The target is the eIF-4F 25 kDa subunit from an arthropod, better known as eIF4E, the protein that recognizes the mRNA cap during translation initiation. The site is made largely of loops, with some strand and helix, and it mixes arginines and lysines with aromatic and acidic side chains.

The target sequence, which may be one domain of the protein, is: MSRQENRLQHAYSFWHSSRASGKPTPAQPYDQQLQQITSFETVEGFWRAYSHMIRPSDLQGHYDIHLFKSGIKPMWEDEANSSGGKWIVRLRKGLASRCWENLILAILGEQFMVNDEICGAVVSVRYQEDIISVWNRTASDSTATTRIRDTLKRVLNLPPNTIIEYKVHADSLRYSGANSFQTYKSNDVFVR

The starting design is an 81-residue minibinder with three helices: SAQAERDRENESILDDLVEHLQSIANKAERGRYEGAAAYLVKLRVLARRAYPTSPPPIKRLLRDFLRSARRLLRRVRRAQR

Co-folded model of the target and the binder:
């Protein structure tokens, strides 16, 4: 690192995963498709990494980009994530690139004001919509989760009636029955 | 349209299925198999239920999911004998 570079509050890593048709090997588990791209701990390091990444709007199919604090895997079973959850925003096509950039700049700039609660963020490119999510350490911390939600609405410039849902990572493992699995999904969190 | 809404719903179900499969796989790597077989059976039922109404790219992903889930289920059952 150059002596002149501007340090971030935390080091971060970019990751990606893809389920693009035509290339999965039959022997690979689903989890082996998650790959770390790079890490950085300075503003200049971020821009060097980010300037070379494909923007979400230019991706097709089923593709995720993750930005997480270094040392935290973008998996909910990671120690940092296991008691946490995520805010989820579903976006019509065309919005993801700007929303993603605004979000990650806000995270790097510490705009959420929730101490160390932010673990990372994910932009998920899907066929019918795109999804942005922000992960935090402590799902039961209502002060932190509320602050994250309000900041997220502001940073993404979302309309007042936009549905934003919170999902506790661990809750899916406690449901029983096939119908409970579908009910557990975000449909129980809020209504549009 | 009703079809676009169904496609979005099935894609969201697939995302949940993958997340749960990942959780079970991670626990299995640490030697933890409690409840895994029964839960994997539930996940496979949900995937099969979503399959007929899914568009071709989602159908492909559901087939990959089912293959991975079957492999993990056999591993879990073998470990619990």

All the complexes here are computer models, and every binding outcome is a prediction drawn from them, with nothing measured.

At the outset, the binder's first helix makes most of the contacts, presenting acidic side chains to target Lys86, Arg126 and Lys167. The second helix lies by target Leu173 and Phe181, and the third by target Arg19, His62 and Tyr127. Each step makes one mutation in the template, meaning the best design so far, and is judged against it.

The first step is Asp15Glu, in the first helix, and its predicted effect is negative. Asp15 hydrogen-bonds to target His62 and lies against target Arg126, with which it forms a salt bridge. Glutamate keeps the charge but adds a methylene, and the variant cannot be placed reliably on the target. The shorter side chain probably holds the carboxylate at a distance that suits both partners.

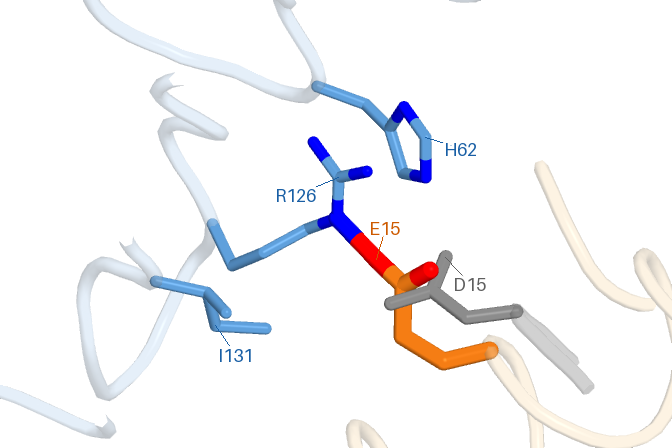
Asp15Glu is shown with target His62, Arg126 and Ile131, with the old side chain in gray, the new one in orange and target residues in blue. Here and below, any dashes link polar atoms that lie close in one sampled model; the description keeps to bonds found in a majority of the models.

Arg49Tyr, in the second helix, is predicted to be strongly deleterious. The arginine only grazes target Asn179, yet with tyrosine there the model finds no convincing binding mode. So light a contact does not explain a loss of this size.

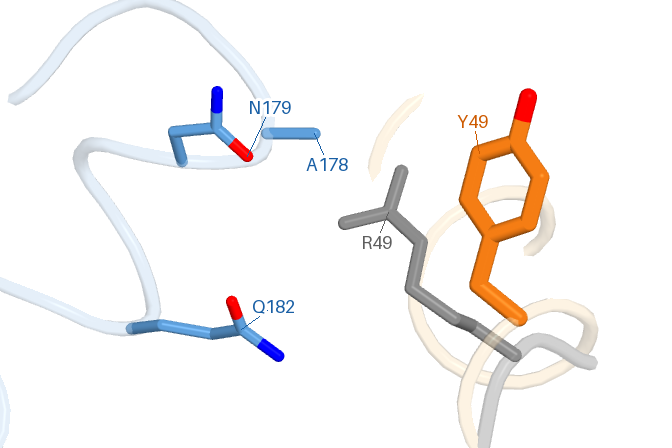
Arg49Tyr is laid onto the earlier design's pose, beside target Ala178, Asn179 and Gln182.

With Asp15Arg, predicted binding is greatly reduced. The mutation removes the carboxylate that serves target His62 and Arg126, and it leaves the binder's placement uncertain. Repulsion between the new arginine and target Arg126 would explain why reversing the charge costs more than lengthening the acid.

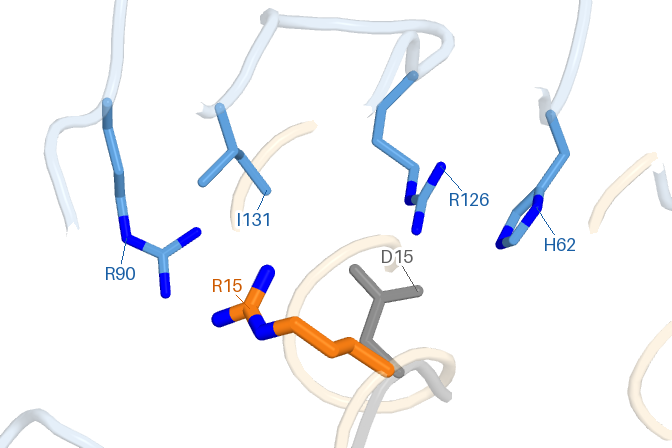
Asp15Arg is overlaid on the earlier design's pose, with target His62, Arg90, Arg126 and Ile131.

In the third helix, Leu61Tyr has a strongly negative predicted effect. Leu61 rests against target Arg19 and His62, while the tyrosine variant gives no dependable complex from which to read contacts. A longer, rigid ring with a polar tip may not fit the space that leucine fills. The starting design remains the template.

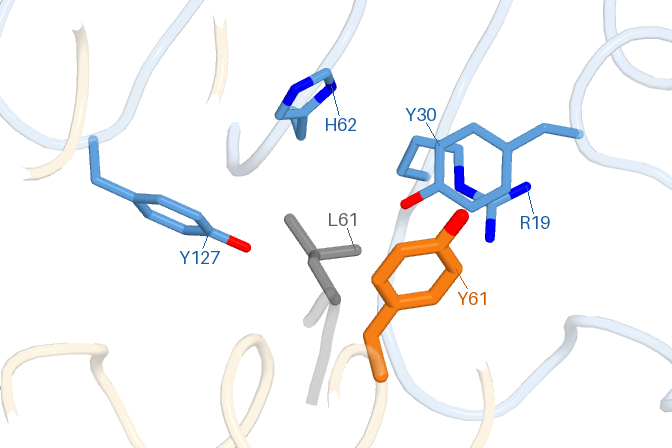
Leu61Tyr is superposed on the earlier design's pose, among target Arg19, Tyr30, His62 and Tyr127.

Tyr39Leu, in the second helix, is predicted to be beneficial. Tyr39 sits against target Leu173, which the new leucine only brushes. The binder shifts, losing the hydrogen bond from its Ser12 to target Arg90 and the contact between its Glu19 and target Trp76. A smaller aliphatic side chain may settle more easily beside a target leucine, but the contacts themselves do not account for the gain. Leu39 is carried forward in the new template.

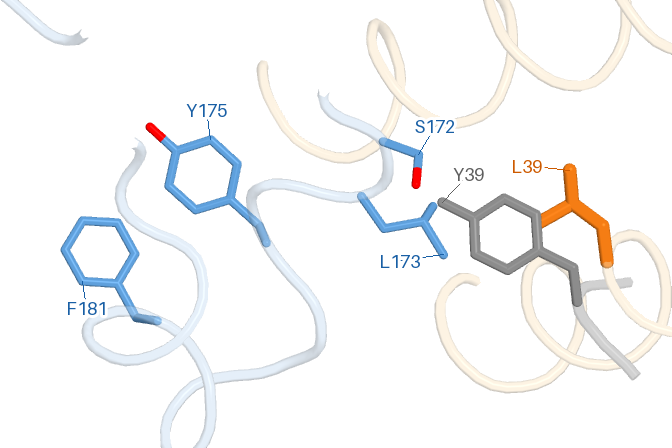
Tyr39Leu is shown with target Ser172, Leu173, Tyr175 and Phe181.

The next step, Ile24Ala in the first helix, reduces predicted binding. Neither side chain has a lasting contact with the target, although the binder moves and its His20 gains a hydrogen bond to target Ser172. The cost is presumably indirect, perhaps a loss of hydrophobic packing within the binder.

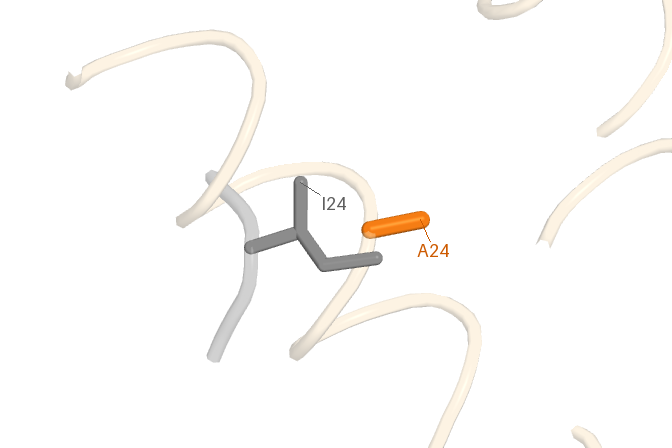
Ile24Ala is shown with no target residue close enough to be drawn.

For Leu46Val, in the second helix, the predicted effect is positive. In the current template Leu46 makes only glancing contact with target Leu173, whereas valine settles against the ring of target Phe181. The binder repositions, restoring the hydrogen bond from Ser12 to target Arg90 and the contact of Glu19 with target Trp76. The shorter hydrophobic side chain seems to let both helices sit well at once. Val46 joins Leu39 in the template.

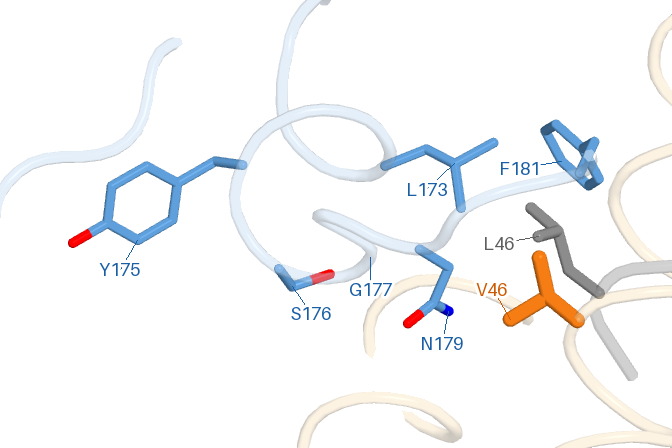
Leu46Val is shown with target residues including Leu173, Tyr175, Asn179 and Phe181.

Ser12Gly, in the first helix, sharply reduces predicted binding. The serine hydrogen-bonds to target Arg90, and glycine has no side chain with which to replace that bond. In the shifted complex, binder Asn26 lets go of target Glu77, binder Leu43 trades target Leu173 for Phe181, and binder Glu29 comes near the like charge of target Asp31. The lost bonds, this repulsion and glycine's low helix propensity may all contribute.

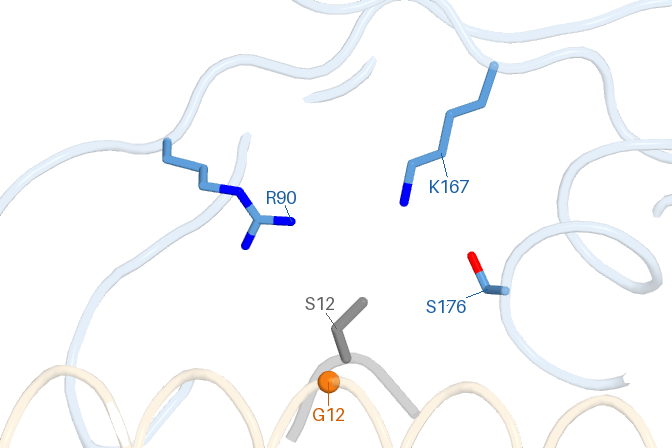
Ser12Gly is shown with target Arg90, Lys167 and Ser176.

Tyr51Arg, in the second helix, is predicted to be about neutral. The binder moves, but neither residue engages the target consistently, which may be why such different chemistry is tolerated. The template keeps Tyr51.

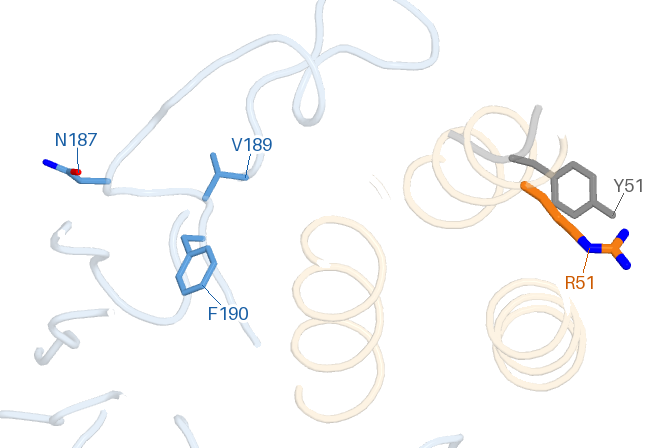
Tyr51Arg is shown with target Asn187, Val189 and Phe190.

Back in the first helix, Glu11Ala has a large negative predicted effect. Glu11 lies along target Arg126 and Tyr127 and hydrogen-bonds to the backbone of target Tyr127 and Gln128. Alanine keeps none of these contacts, and the binder shifts. A carboxylate is a good acceptor for backbone amides, so the glutamate probably anchors the helix to this loop.

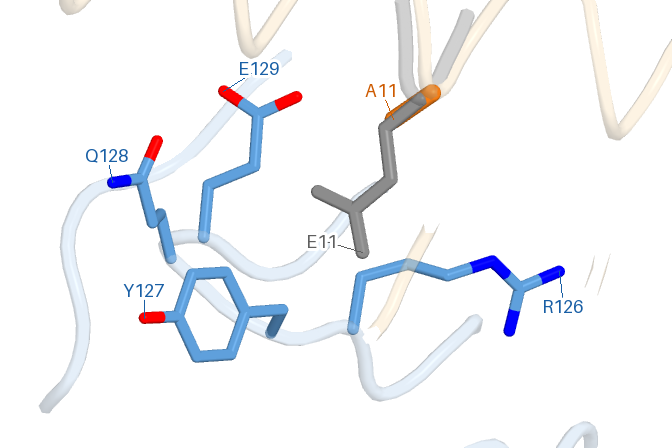
Glu11Ala is shown with target Arg126, Tyr127, Gln128 and Glu129.

With Arg49Ile, predicted binding is much reduced. Arg49 only skims target Asn179 and Ser180, while isoleucine leans on target Phe181 and binder Asp16 gains a contact with target Leu173. The added contacts do not explain the result. Since both tyrosine and isoleucine fare badly here, arginine's charge or its support of the helix may matter more than what it touches.

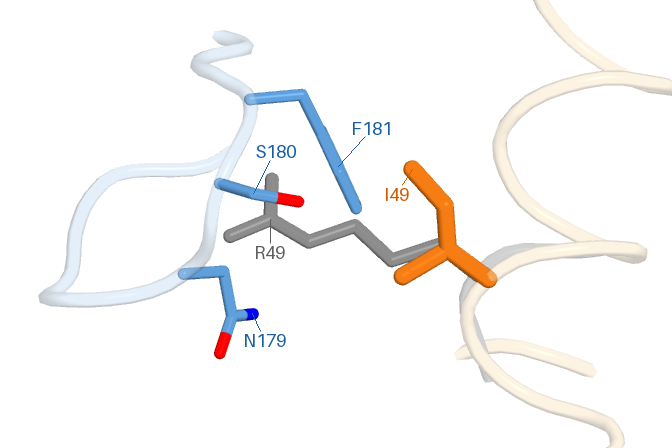
Arg49Ile is shown with target Asn179, Ser180 and Phe181.

Ile13Leu, in the first helix, leaves predicted binding essentially unchanged. Neither residue holds a persistent contact with the target in this template, and the swap preserves size and hydrophobicity, which plausibly makes it harmless. Ile13 stays.

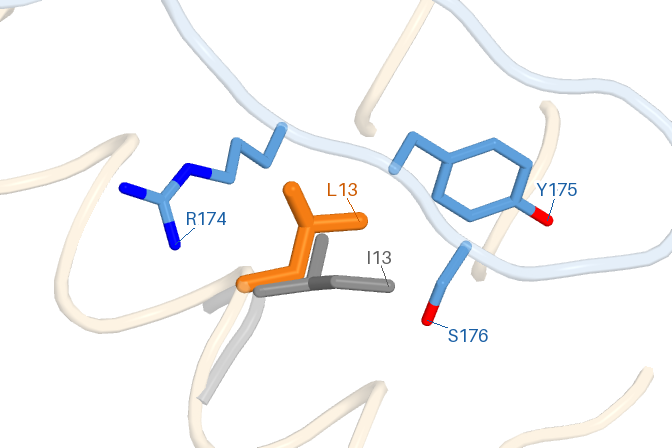
Ile13Leu is shown with target Arg174, Tyr175 and Ser176.

Glu11Ser is predicted to be deleterious. In place of glutamate's packing and backbone hydrogen bonds, serine manages only a faint contact with target Arg126. The binder shifts, bringing its Pro55 against target Tyr127 and taking its Leu43 off target Leu173. The penalty is smaller than with alanine, but both replacements appear too short to grip the loop.

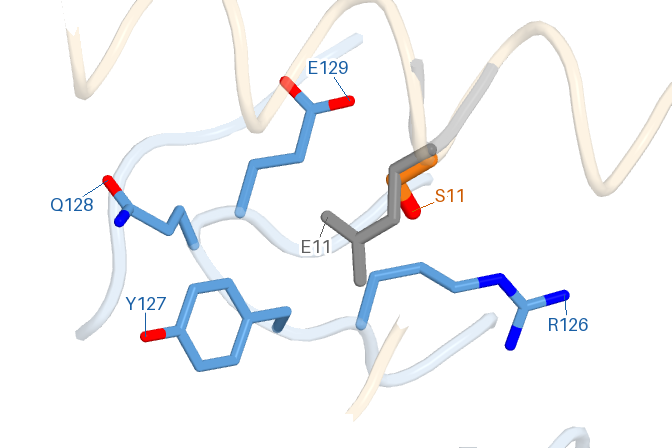
Glu11Ser is shown with target Arg126, Tyr127, Gln128 and Glu129.

For Arg48Gln, in the second helix, the predicted effect is negative. Neither residue makes a stable contact with the target, so there is no direct explanation. The binder does move, with its Glu19 and His20 coming away from target Trp76 and its Asn26 no longer resting on target Glu77. The arginine may help indirectly to set how the first helix is seated.

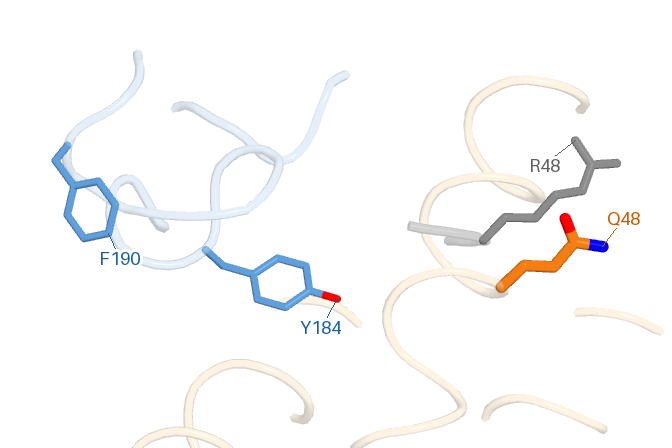
Arg48Gln is shown with target Tyr184 and Phe190.

Pro55Ala, in the loop between the second and third helices, improves predicted binding. Proline scarcely reaches target Tyr127, whereas alanine lies against it in the adjusted complex. Releasing proline's backbone constraint may let the loop bring a methyl group up to the aromatic ring. The template now carries Ala55 along with Leu39 and Val46.

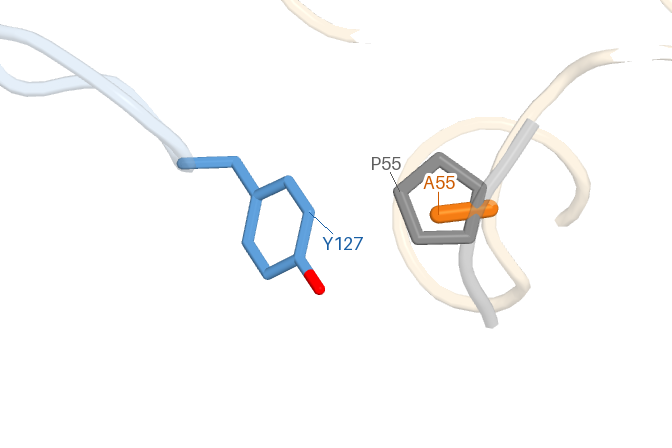
Pro55Ala is shown with target Tyr127.

Phe65Ala, in the third helix, is predicted to be highly deleterious. Both residues are marginal at the interface, with phenylalanine grazing target Arg19 and alanine grazing target Tyr30. As the binder shifts, its Val18 and His20 meet target Arg19 and Ser172, respectively. However, Asp7 loses its hydrogen bond to target Gln128, and His20 and Asn26 lose their packing with target Trp76 and Glu77. These changes along the first helix suggest that the phenyl ring braces the bundle.

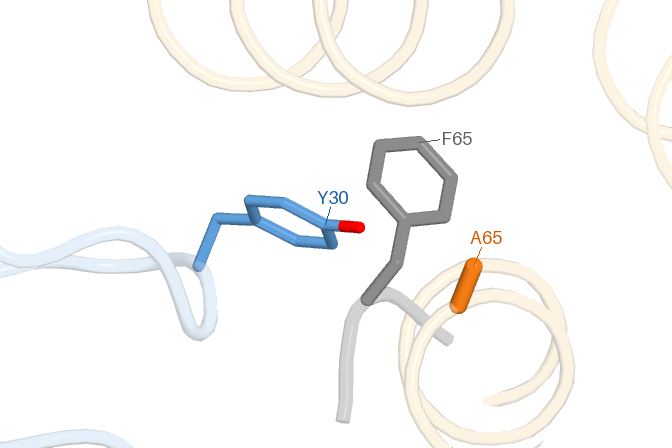
Phe65Ala is shown with target Tyr30.

With Ile13Ala, the predicted effect is strongly negative. In the current template Ile13 rests against target Ser180, a contact that alanine does not keep. The binder moves, losing the bond from Asp7 to target Gln128 and the contact of Glu19 with target Trp76. Leucine is tolerated here, albeit in an earlier template, so hydrophobic bulk is probably what the position needs.

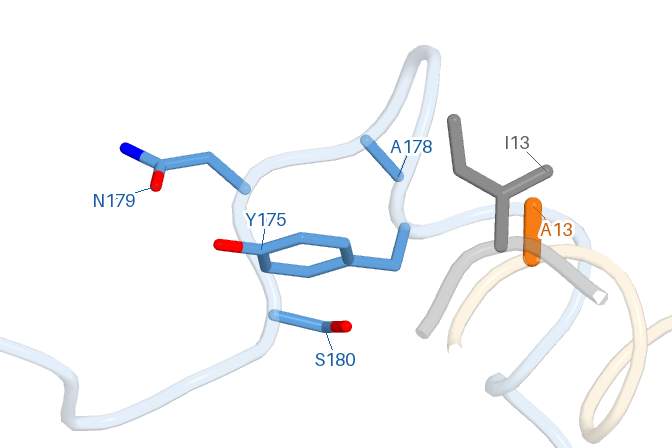
Ile13Ala is shown with target Tyr175, Ala178, Asn179 and Ser180.

The best design overall combines Tyr39Leu, Leu46Val and Pro55Ala. Its predicted binding is greatly improved over the start, and its interface is modeled with confidence.

Its sequence is: SAQAERDRENESILDDLVEHLQSIANKAERGRYEGAAALLVKLRVVARRAYPTSAPPIKRLLRDFLRSARRLLRRVRRAQR

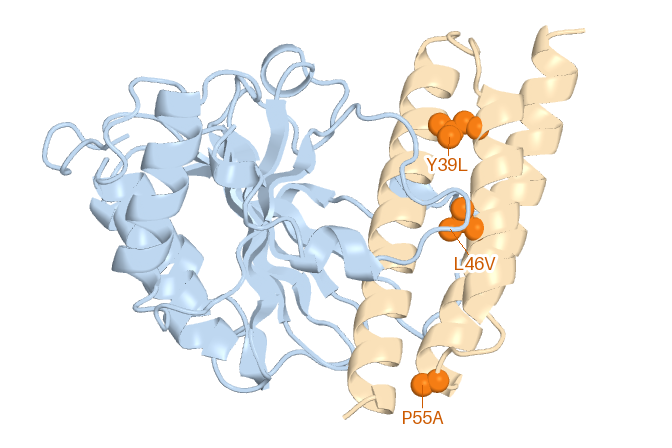
The whole final complex is shown with the target in pale blue, the binder in pale orange and the side chains changed by Tyr39Leu, Leu46Val and Pro55Ala as orange spheres.

For this target, the predictions favor a first helix with closely matched polar side chains. They call for glutamate at binder position 11 to reach the backbone of target Tyr127, serine at 12 for target Arg90, and aspartate at 15 for target His62 and Arg126. Binder Asp16 and Glu19 add salt bridges to the target's lysines, and binder Ser23 and Asn26 hydrogen-bond to target Glu77, though no step tests these positions.

Around that helix, the models prefer modest nonpolar side chains on the binder: leucine at 39 beside target Leu173, alanine at 55 joining Pro57 and Ile58 around target Tyr127, and leucine at 61 against target Arg19 and His62. Valine is favored at 46, although its contact with target Phe181 does not persist in the final model.

The predictions argue against lengthening or reversing the acid at binder position 15, trimming the side chains at 11 or 12, and putting tyrosine at 61. They also favor keeping hydrophobic bulk at 13, 24 and 65 and arginine at 48 and 49, even though these binder residues make little or no direct contact with the target.